Mutations in a minibinder against ZapA

The target is the cell division protein ZapA from Bacillales.

Target sequence: MANNEKNRIITTIYGQEYTIVGSEPTDHLKKVAQIVDGKMHEIGAQNRALDSGRLAVLTAVNMTHDYLLLLEKYRELESRLENS

Starting binder sequence: MSKDKKKEIDLDELSKKFEKLFEKAKKTGDEEVMEEFLKKNFSPNELALLFFVFGSNAVEKFIKSDDKESEEEIEKDLEFLLEVLKSLLKKNS

Predicted starting complex, target first:
Amino acid sequence: MANNEKNRIITTIYGQEYTIVGSEPTDHLKKVAQIVDGKMHEIGAQNRALDSGRLAVLTAVNMTHDYLLLLEKYRELESRLENS
Amino acid sequence: MSKDKKKEIDLDELSKKFEKLFEKAKKTGDEEVMEEFLKKNFSPNELALLFFVFGSNAVEKFIKSDDKESEEEIEKDLEFLLEVLKSLLKKNS
Repeated sequence: MANNEKNRIITTIYGQEYTIVGSEPTDHLKKVAQIVDGKMHEIGAQNRALDSGRLAVLTAVNMTHDYLLLLEKYRELESRLENS
Repeated sequence: MSKDKKKEIDLDELSKKFEKLFEKAKKTGDEEVMEEFLKKNFSPNELALLFFVFGSNAVEKFIKSDDKESEEEIEKDLEFLLEVLKSLLKKNS
């Protein structure tokens, strides 16, 4: 079974079927795929002429940008708590 | 056969490969080196999954860090990678 072996799920990301493999639980693997799929659909709706390859890279761009914004907001919150 | 033509993505191996290539690229400070690594080693959908996983881990490390230098390094890593991805987007057709 999963004795030294990885977990496997079959999922769809932006209309394409994938087997996602990893040592994390299957619920985690599904969630990762679902979040990325959701982001691609959201961004695709805003960028209608973009092919799927470019859309996937644009999704990575947007996610990375959002992580940087999150770090900035986290620092701002920490600063407010220190000044309280 | 099926592995050669199937769309299978191993997130653990993807992450290990990325970390190795990224550490090499960081030593050069050259965005083009990292861009070529990404283009040669990962498909677009692999990049989307990879950057979700890598970014989530980076955020977690940032939140758990009590060291300002480590926080700044994580931000610089993400900023570097953001510029690489933007450049890749322009060239990826």

Every structure and every effect on binding described here was computed by a predictive model rather than measured.

The first design, D10Y/E71Y, was predicted to bind much worse than the starting binder, which remained the reference. In the binder's strand, D10 had formed a salt bridge with target K6, whereas tyrosine kept only the contact with target V21. In binder helix 4, E71 had paired with target R75, and its replacement only grazed target E78. Losing the charge pairs, or having to accommodate bulky rings, may explain the drop, but the two mutations could not be judged separately.

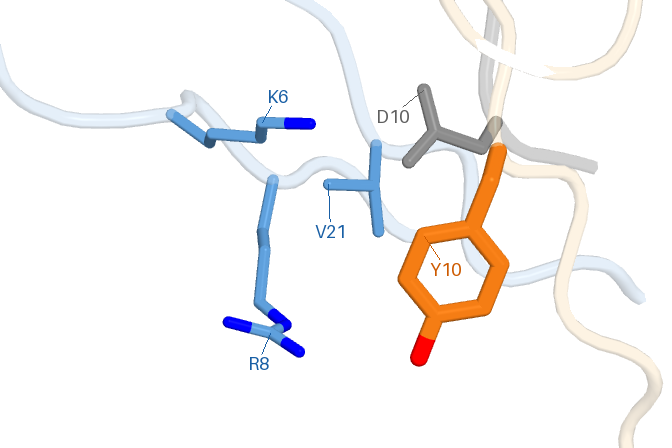
D10Y is shown near target K6, R8 and V21, with the old side chain in gray, the new one in orange and target residues in blue. Dashes in these pictures mark polar contacts in a single prediction; the description keeps to bonds found in a majority of the models.

N45S/F52S, in binder helix 3, was predicted to weaken binding and was not kept. Serine at 45 preserved both the hydrogen bond and the packing with target Y18. Serine at 52 kept a backbone hydrogen bond to target Y67, but could not reach the hydrophobic patch of target V32, I35, V36 and M63 that the phenylalanine had covered. Uncovering that patch was the likelier cause.

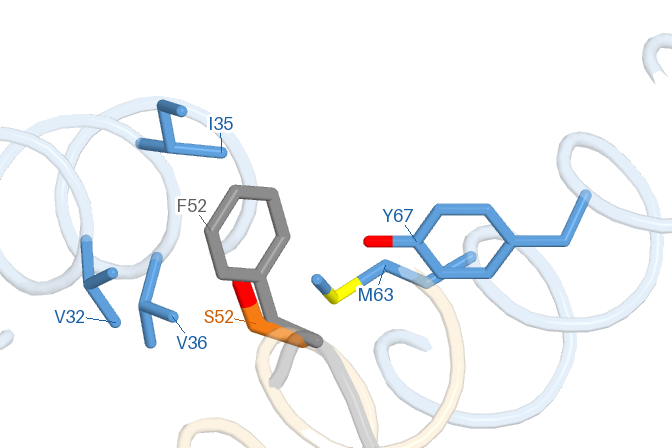
F52S is shown with target V32, I35, V36, M63 and Y67.

With L78A/L85Y in helix 4, predicted affinity was far lower, and the reference stood. Alanine at 78 still touched target L68 and also met Y67, while tyrosine at 85 lay against target A60 and V61, as the leucine had. The contacts alone did not explain the loss. Alanine may have filled its space poorly, or the larger, more polar tyrosine may have fitted badly against small nonpolar side chains.

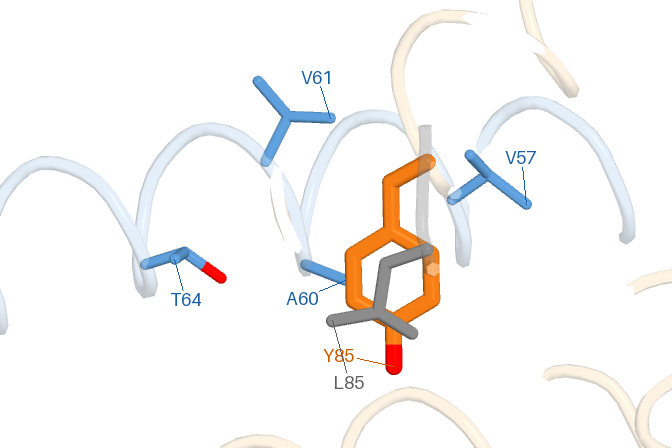
L85Y is shown with target V57, A60, V61 and T64.

E8R/I63V left predicted binding about the same and was set aside. In the binder's strand, arginine replaced a salt bridge to target R8 with a close approach of like charges, and lost the contact with target T19. In helix 3, valine still reached target Y74. That a charge reversal was tolerated suggested the salt bridge contributed little, as is common for ion pairs exposed to water.

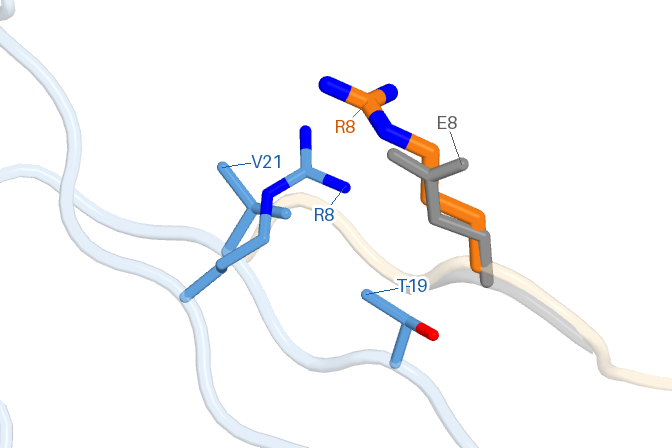
E8R is shown with target R8, T19 and V21.

F51D/F52N was predicted to impair binding severely and was discarded. In the reference, binder F51 rested on target A60, and F52 covered target V32, I35, V36 and M63. The mutant could not be placed reliably on the target, so its contacts could not be interpreted. Small polar side chains are costly to bury against nonpolar surfaces, and the result was consistent with an important role for this aromatic pair.

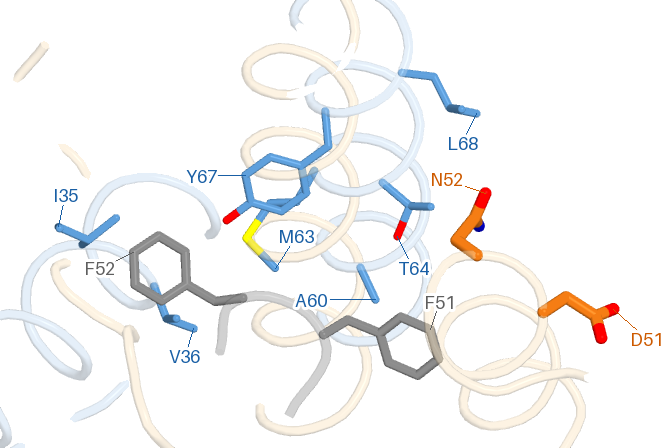
F52N and F51D are laid onto the reference pose, beside target I35, V36, A60, M63, T64, Y67 and L68.

Predicted affinity was essentially unchanged by E8D/E71Q, so the starting binder stayed the reference. Aspartate at binder position 8 kept the salt bridge to target R8 but no longer reached V21. Glutamine at 71 gave up the salt bridge to target R75 and only brushed Y74, R75 and E78. It also removed a negative charge close to target E78, so a lost attraction and a lost repulsion may have cancelled.

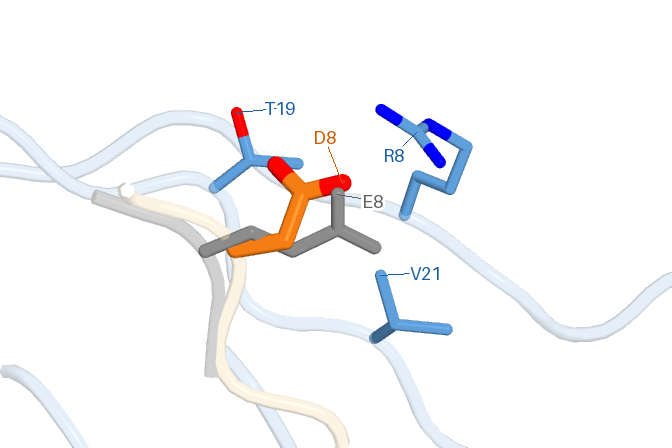
E8D is shown with target R8, T19 and V21.

E71R/N92L was predicted to bind better and became the new reference. Arginine at binder position 71 exchanged the pairing with target R75 for a salt bridge with target E78, turning a nearby like charge into a partner. At the end of helix 4, leucine at 92 kept the backbone hydrogen bond to target R54 and added packing against R54 and V57. Either change could have supplied the gain, and both were carried forward.

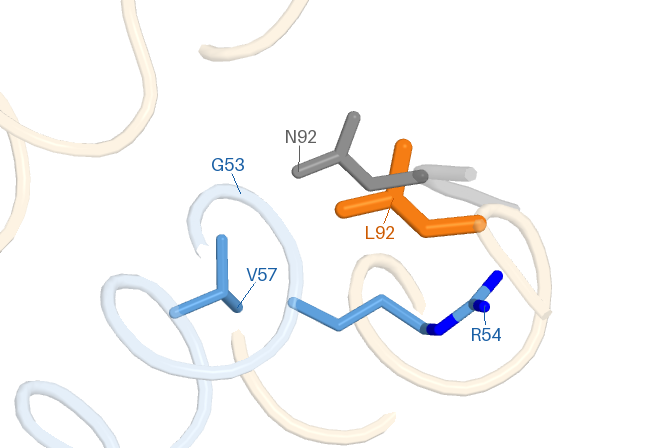
N92L is shown with target G53, R54 and V57.

A48P/L92F made no appreciable difference to predicted binding and was not adopted. In binder helix 3, proline kept the alanine's contact with target A56 and added T59. Phenylalanine at 92 added target G53 but lost the backbone hydrogen bond to R54. Elsewhere, packing of binder N45 with target Y18 and of binder L82 with target L68 disappeared. Small gains and losses may have balanced.

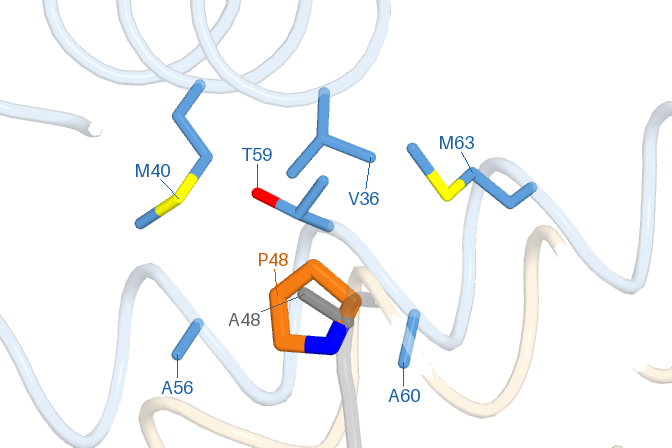
A48P is shown with target V36, M40, A56, T59, A60 and M63.

L49F/L88K was far inferior to the reference by the score. In helix 3, binder L49 had sat against target I13 and V36, and phenylalanine extended to I20, V32 and A33 as well. In helix 4, lysine at 88 touched target V57, as the leucine had. More contacts thus did not mean better predicted binding. The ring may have crowded its pocket, or the lysine's charge may have been unwelcome beside a valine and near target R54.

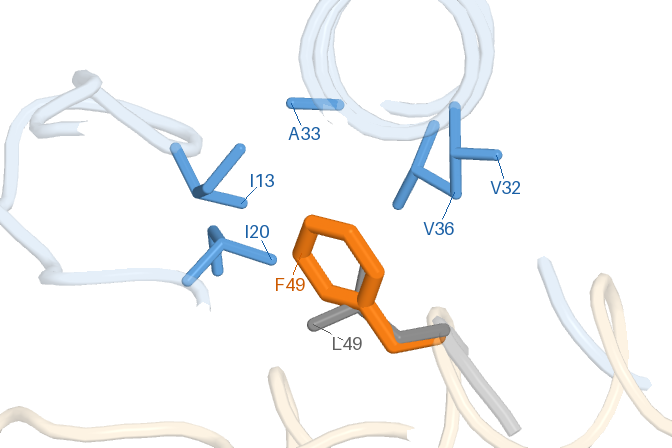
L49F is shown with target I13, I20, V32, A33 and V36.

I9V/L89F was predicted to bind about as well as the reference, which was retained. Valine at binder position 9 lost contact with target I20 but kept Y18 and the backbone hydrogen bonds to T19 and V21, which pair the binder's strand with the target's. In helix 4, phenylalanine at 89 kept target R54 and L58, gained L50 and lost V57. Both substitutions preserved hydrophobic character, which may be why they were tolerated together.

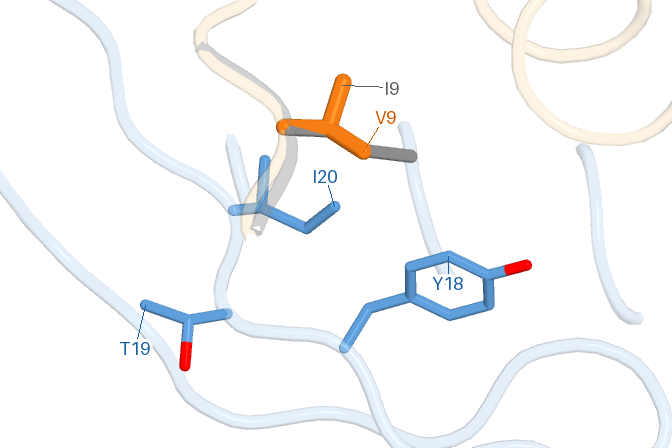
I9V is shown with target Y18, T19 and I20.

L49R/I63L was predicted to weaken binding greatly and was dropped. Arginine at binder position 49 left target I13 and V36 and lay against Y18 instead, while leucine at 63 kept its contact with target Y74. Packing was also lost at target I20, H65 and L70. The arginine was the more plausible cause, since a charged group is a poor substitute for leucine in a hydrophobic pocket.

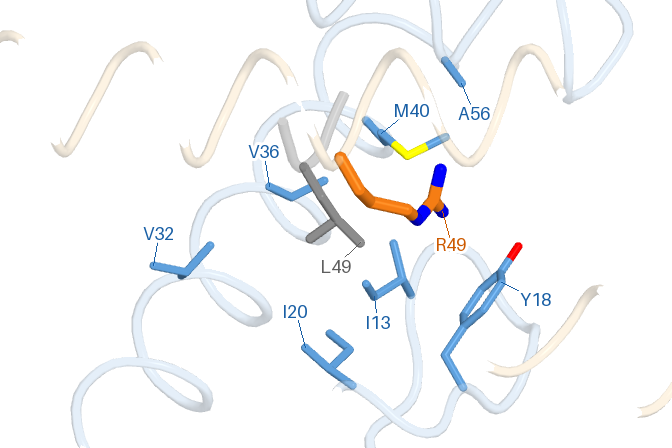
L49R is shown with target I13, Y18, I20, V32, V36, M40 and A56.

Predicted affinity was lower for L49A/L78V, and the reference again stood. Alanine at binder position 49 lost target I13 and scarcely reached V36, whereas valine at 78 still met target L68. Other contacts shifted too, including loss of the salt bridge between binder D12 and target K6. An underfilled pocket at 49 was a reasonable explanation, although valine, which is shorter than leucine and less favorable in a helix, may have contributed.

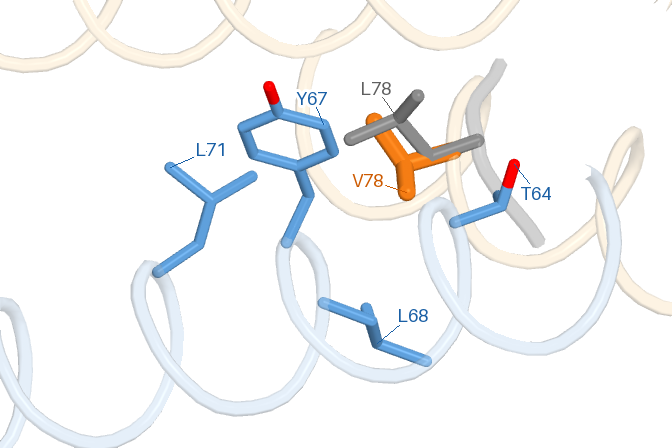
L78V is shown with target T64, Y67, L68 and L71.

N45I/L89F was predicted to strengthen binding and replaced the reference, with both mutations carried forward. Isoleucine at binder position 45 gave up the hydrogen bond to target Y18 but nestled among I13, Y18 and M40, a largely nonpolar group. Phenylalanine at 89 added target L50 while keeping R54, L58 and, this time, V57. L89F had brought no gain alongside I9V, which pointed toward N45I, although I9V could have masked a benefit.

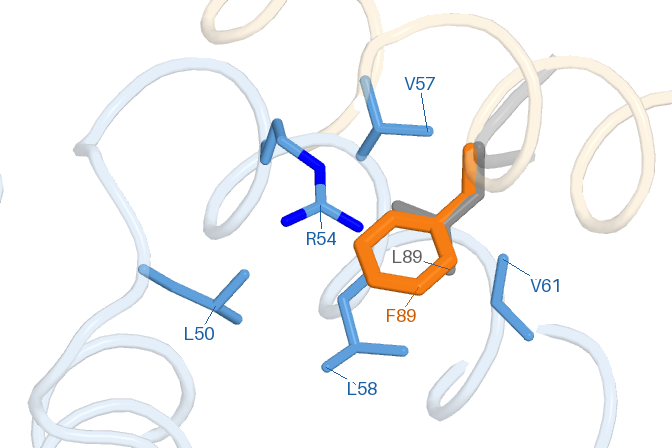
L89F is shown with target L50, R54, V57, L58 and V61.

K7E/E8A was level with the new reference by the score and was not kept. Binder K7 had hydrogen bonded to target Q16, lain against Y18 and paired its backbone with T19, whereas glutamate made only a faint contact with T19. Alanine at 8 kept target T19 but lost V21 and the salt bridge to R8. As with the earlier changes at position 8, this end of the strand appeared to matter little.

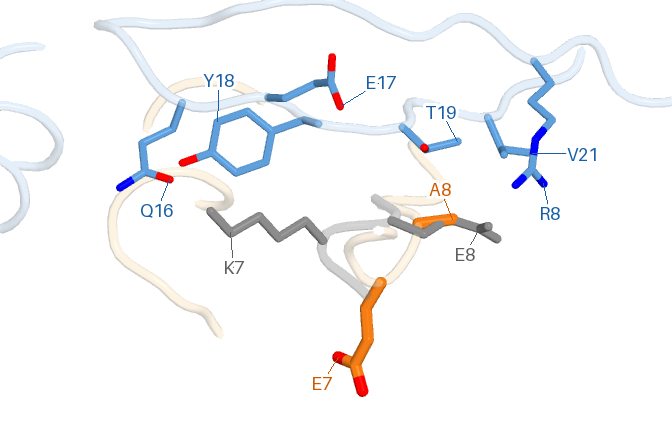
E8A and K7E are shown with target R8, Q16, E17, Y18, T19 and V21.

A48F/F89Y was predicted to bind much worse and was rejected. Binder A48 had touched target A56, but phenylalanine pushed in among V36, K39, M40, T59, A60 and M63, and neighboring binder L49 lost target I13. Tyrosine at 89 kept target R54 and L58 but lost L50 and V57. The ring at 48 may have been too large for a site that had accepted proline, and the added hydroxyl at 89 may have disturbed nonpolar packing.

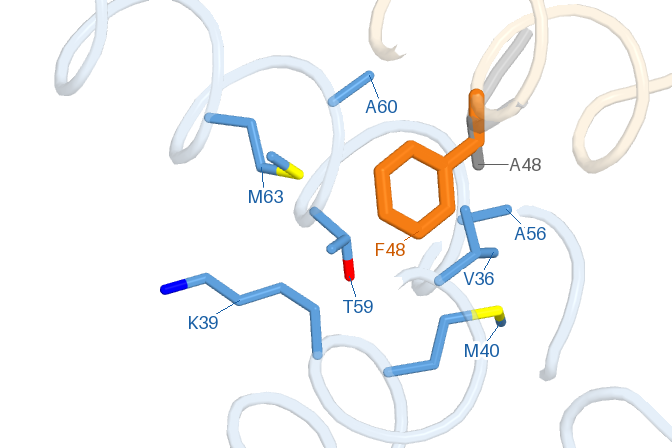
A48F is shown with target V36, K39, M40, A56, T59, A60 and M63.

L49I/L92Q had little effect on predicted affinity, and the reference was unchanged. Isoleucine at binder position 49 kept target I13 and V36, consistent with a pocket suited to an aliphatic side chain of leucine's size. Glutamine at 92 still lay against target R54 and V57, suggesting that this position did not require a strictly hydrophobic residue.

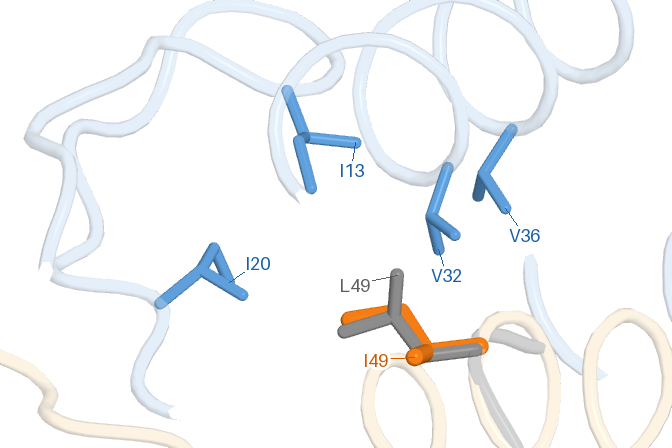
L49I is shown with target I13, I20, V32 and V36.

The best design overall carried N45I/E71R/L89F/N92L. It was predicted to bind better than the starting binder, with a confidently modelled interface.

Final binder sequence: MSKDKKKEIDLDELSKKFEKLFEKAKKTGDEEVMEEFLKKNFSPIELALLFFVFGSNAVEKFIKSDDKESREEIEKDLEFLLEVLKSLFKKLS

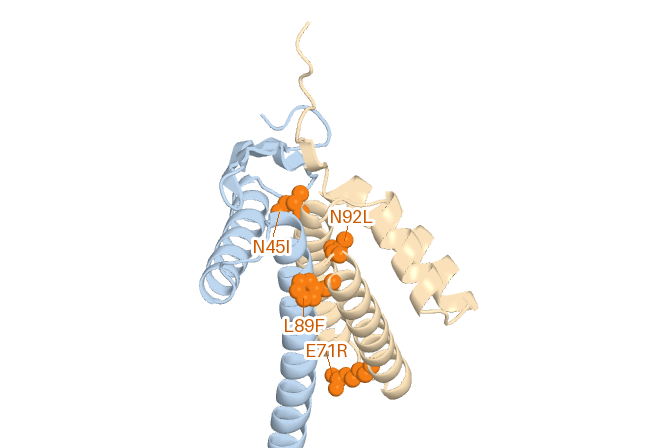
The final complex is shown with the target in pale blue, the binder in pale orange and the side chains that differ from the start as orange spheres.

Taken together, the predictions favor a closely fitted hydrophobic core on binder helix 3, though mutations always came in pairs and single-position preferences remain inferences. They favor phenylalanines at 51 and 52 against target A60 and the V32/I35/V36/M63 patch, leucine or isoleucine at 49 against target I13 and V36, a small residue at 48, and isoleucine at 45 among target I13, Y18 and M40.

Along helix 4, the predictions favor keeping leucines at 78, 85 and 88 against target L68, A60, V61 and V57, with phenylalanine or leucine at 89 near target R54 and L58. Arginine at 71 facing target E78 was favored together with leucine at 92, where glutamine or phenylalanine also served. In the strand, they favor retaining the backbone pairing of position 9 with target T19 and V21, and probably D10 beside target K6, while positions 7 and 8 are permissive.

The changes to avoid, according to the predictions, are small polar residues at 51 and 52, a charged, aromatic or very small residue at 49, and a large ring at 48. Tyrosine at 10, 71, 85 or 89, lysine at 88 and a shortened side chain at 78 also appeared only in designs predicted to bind worse.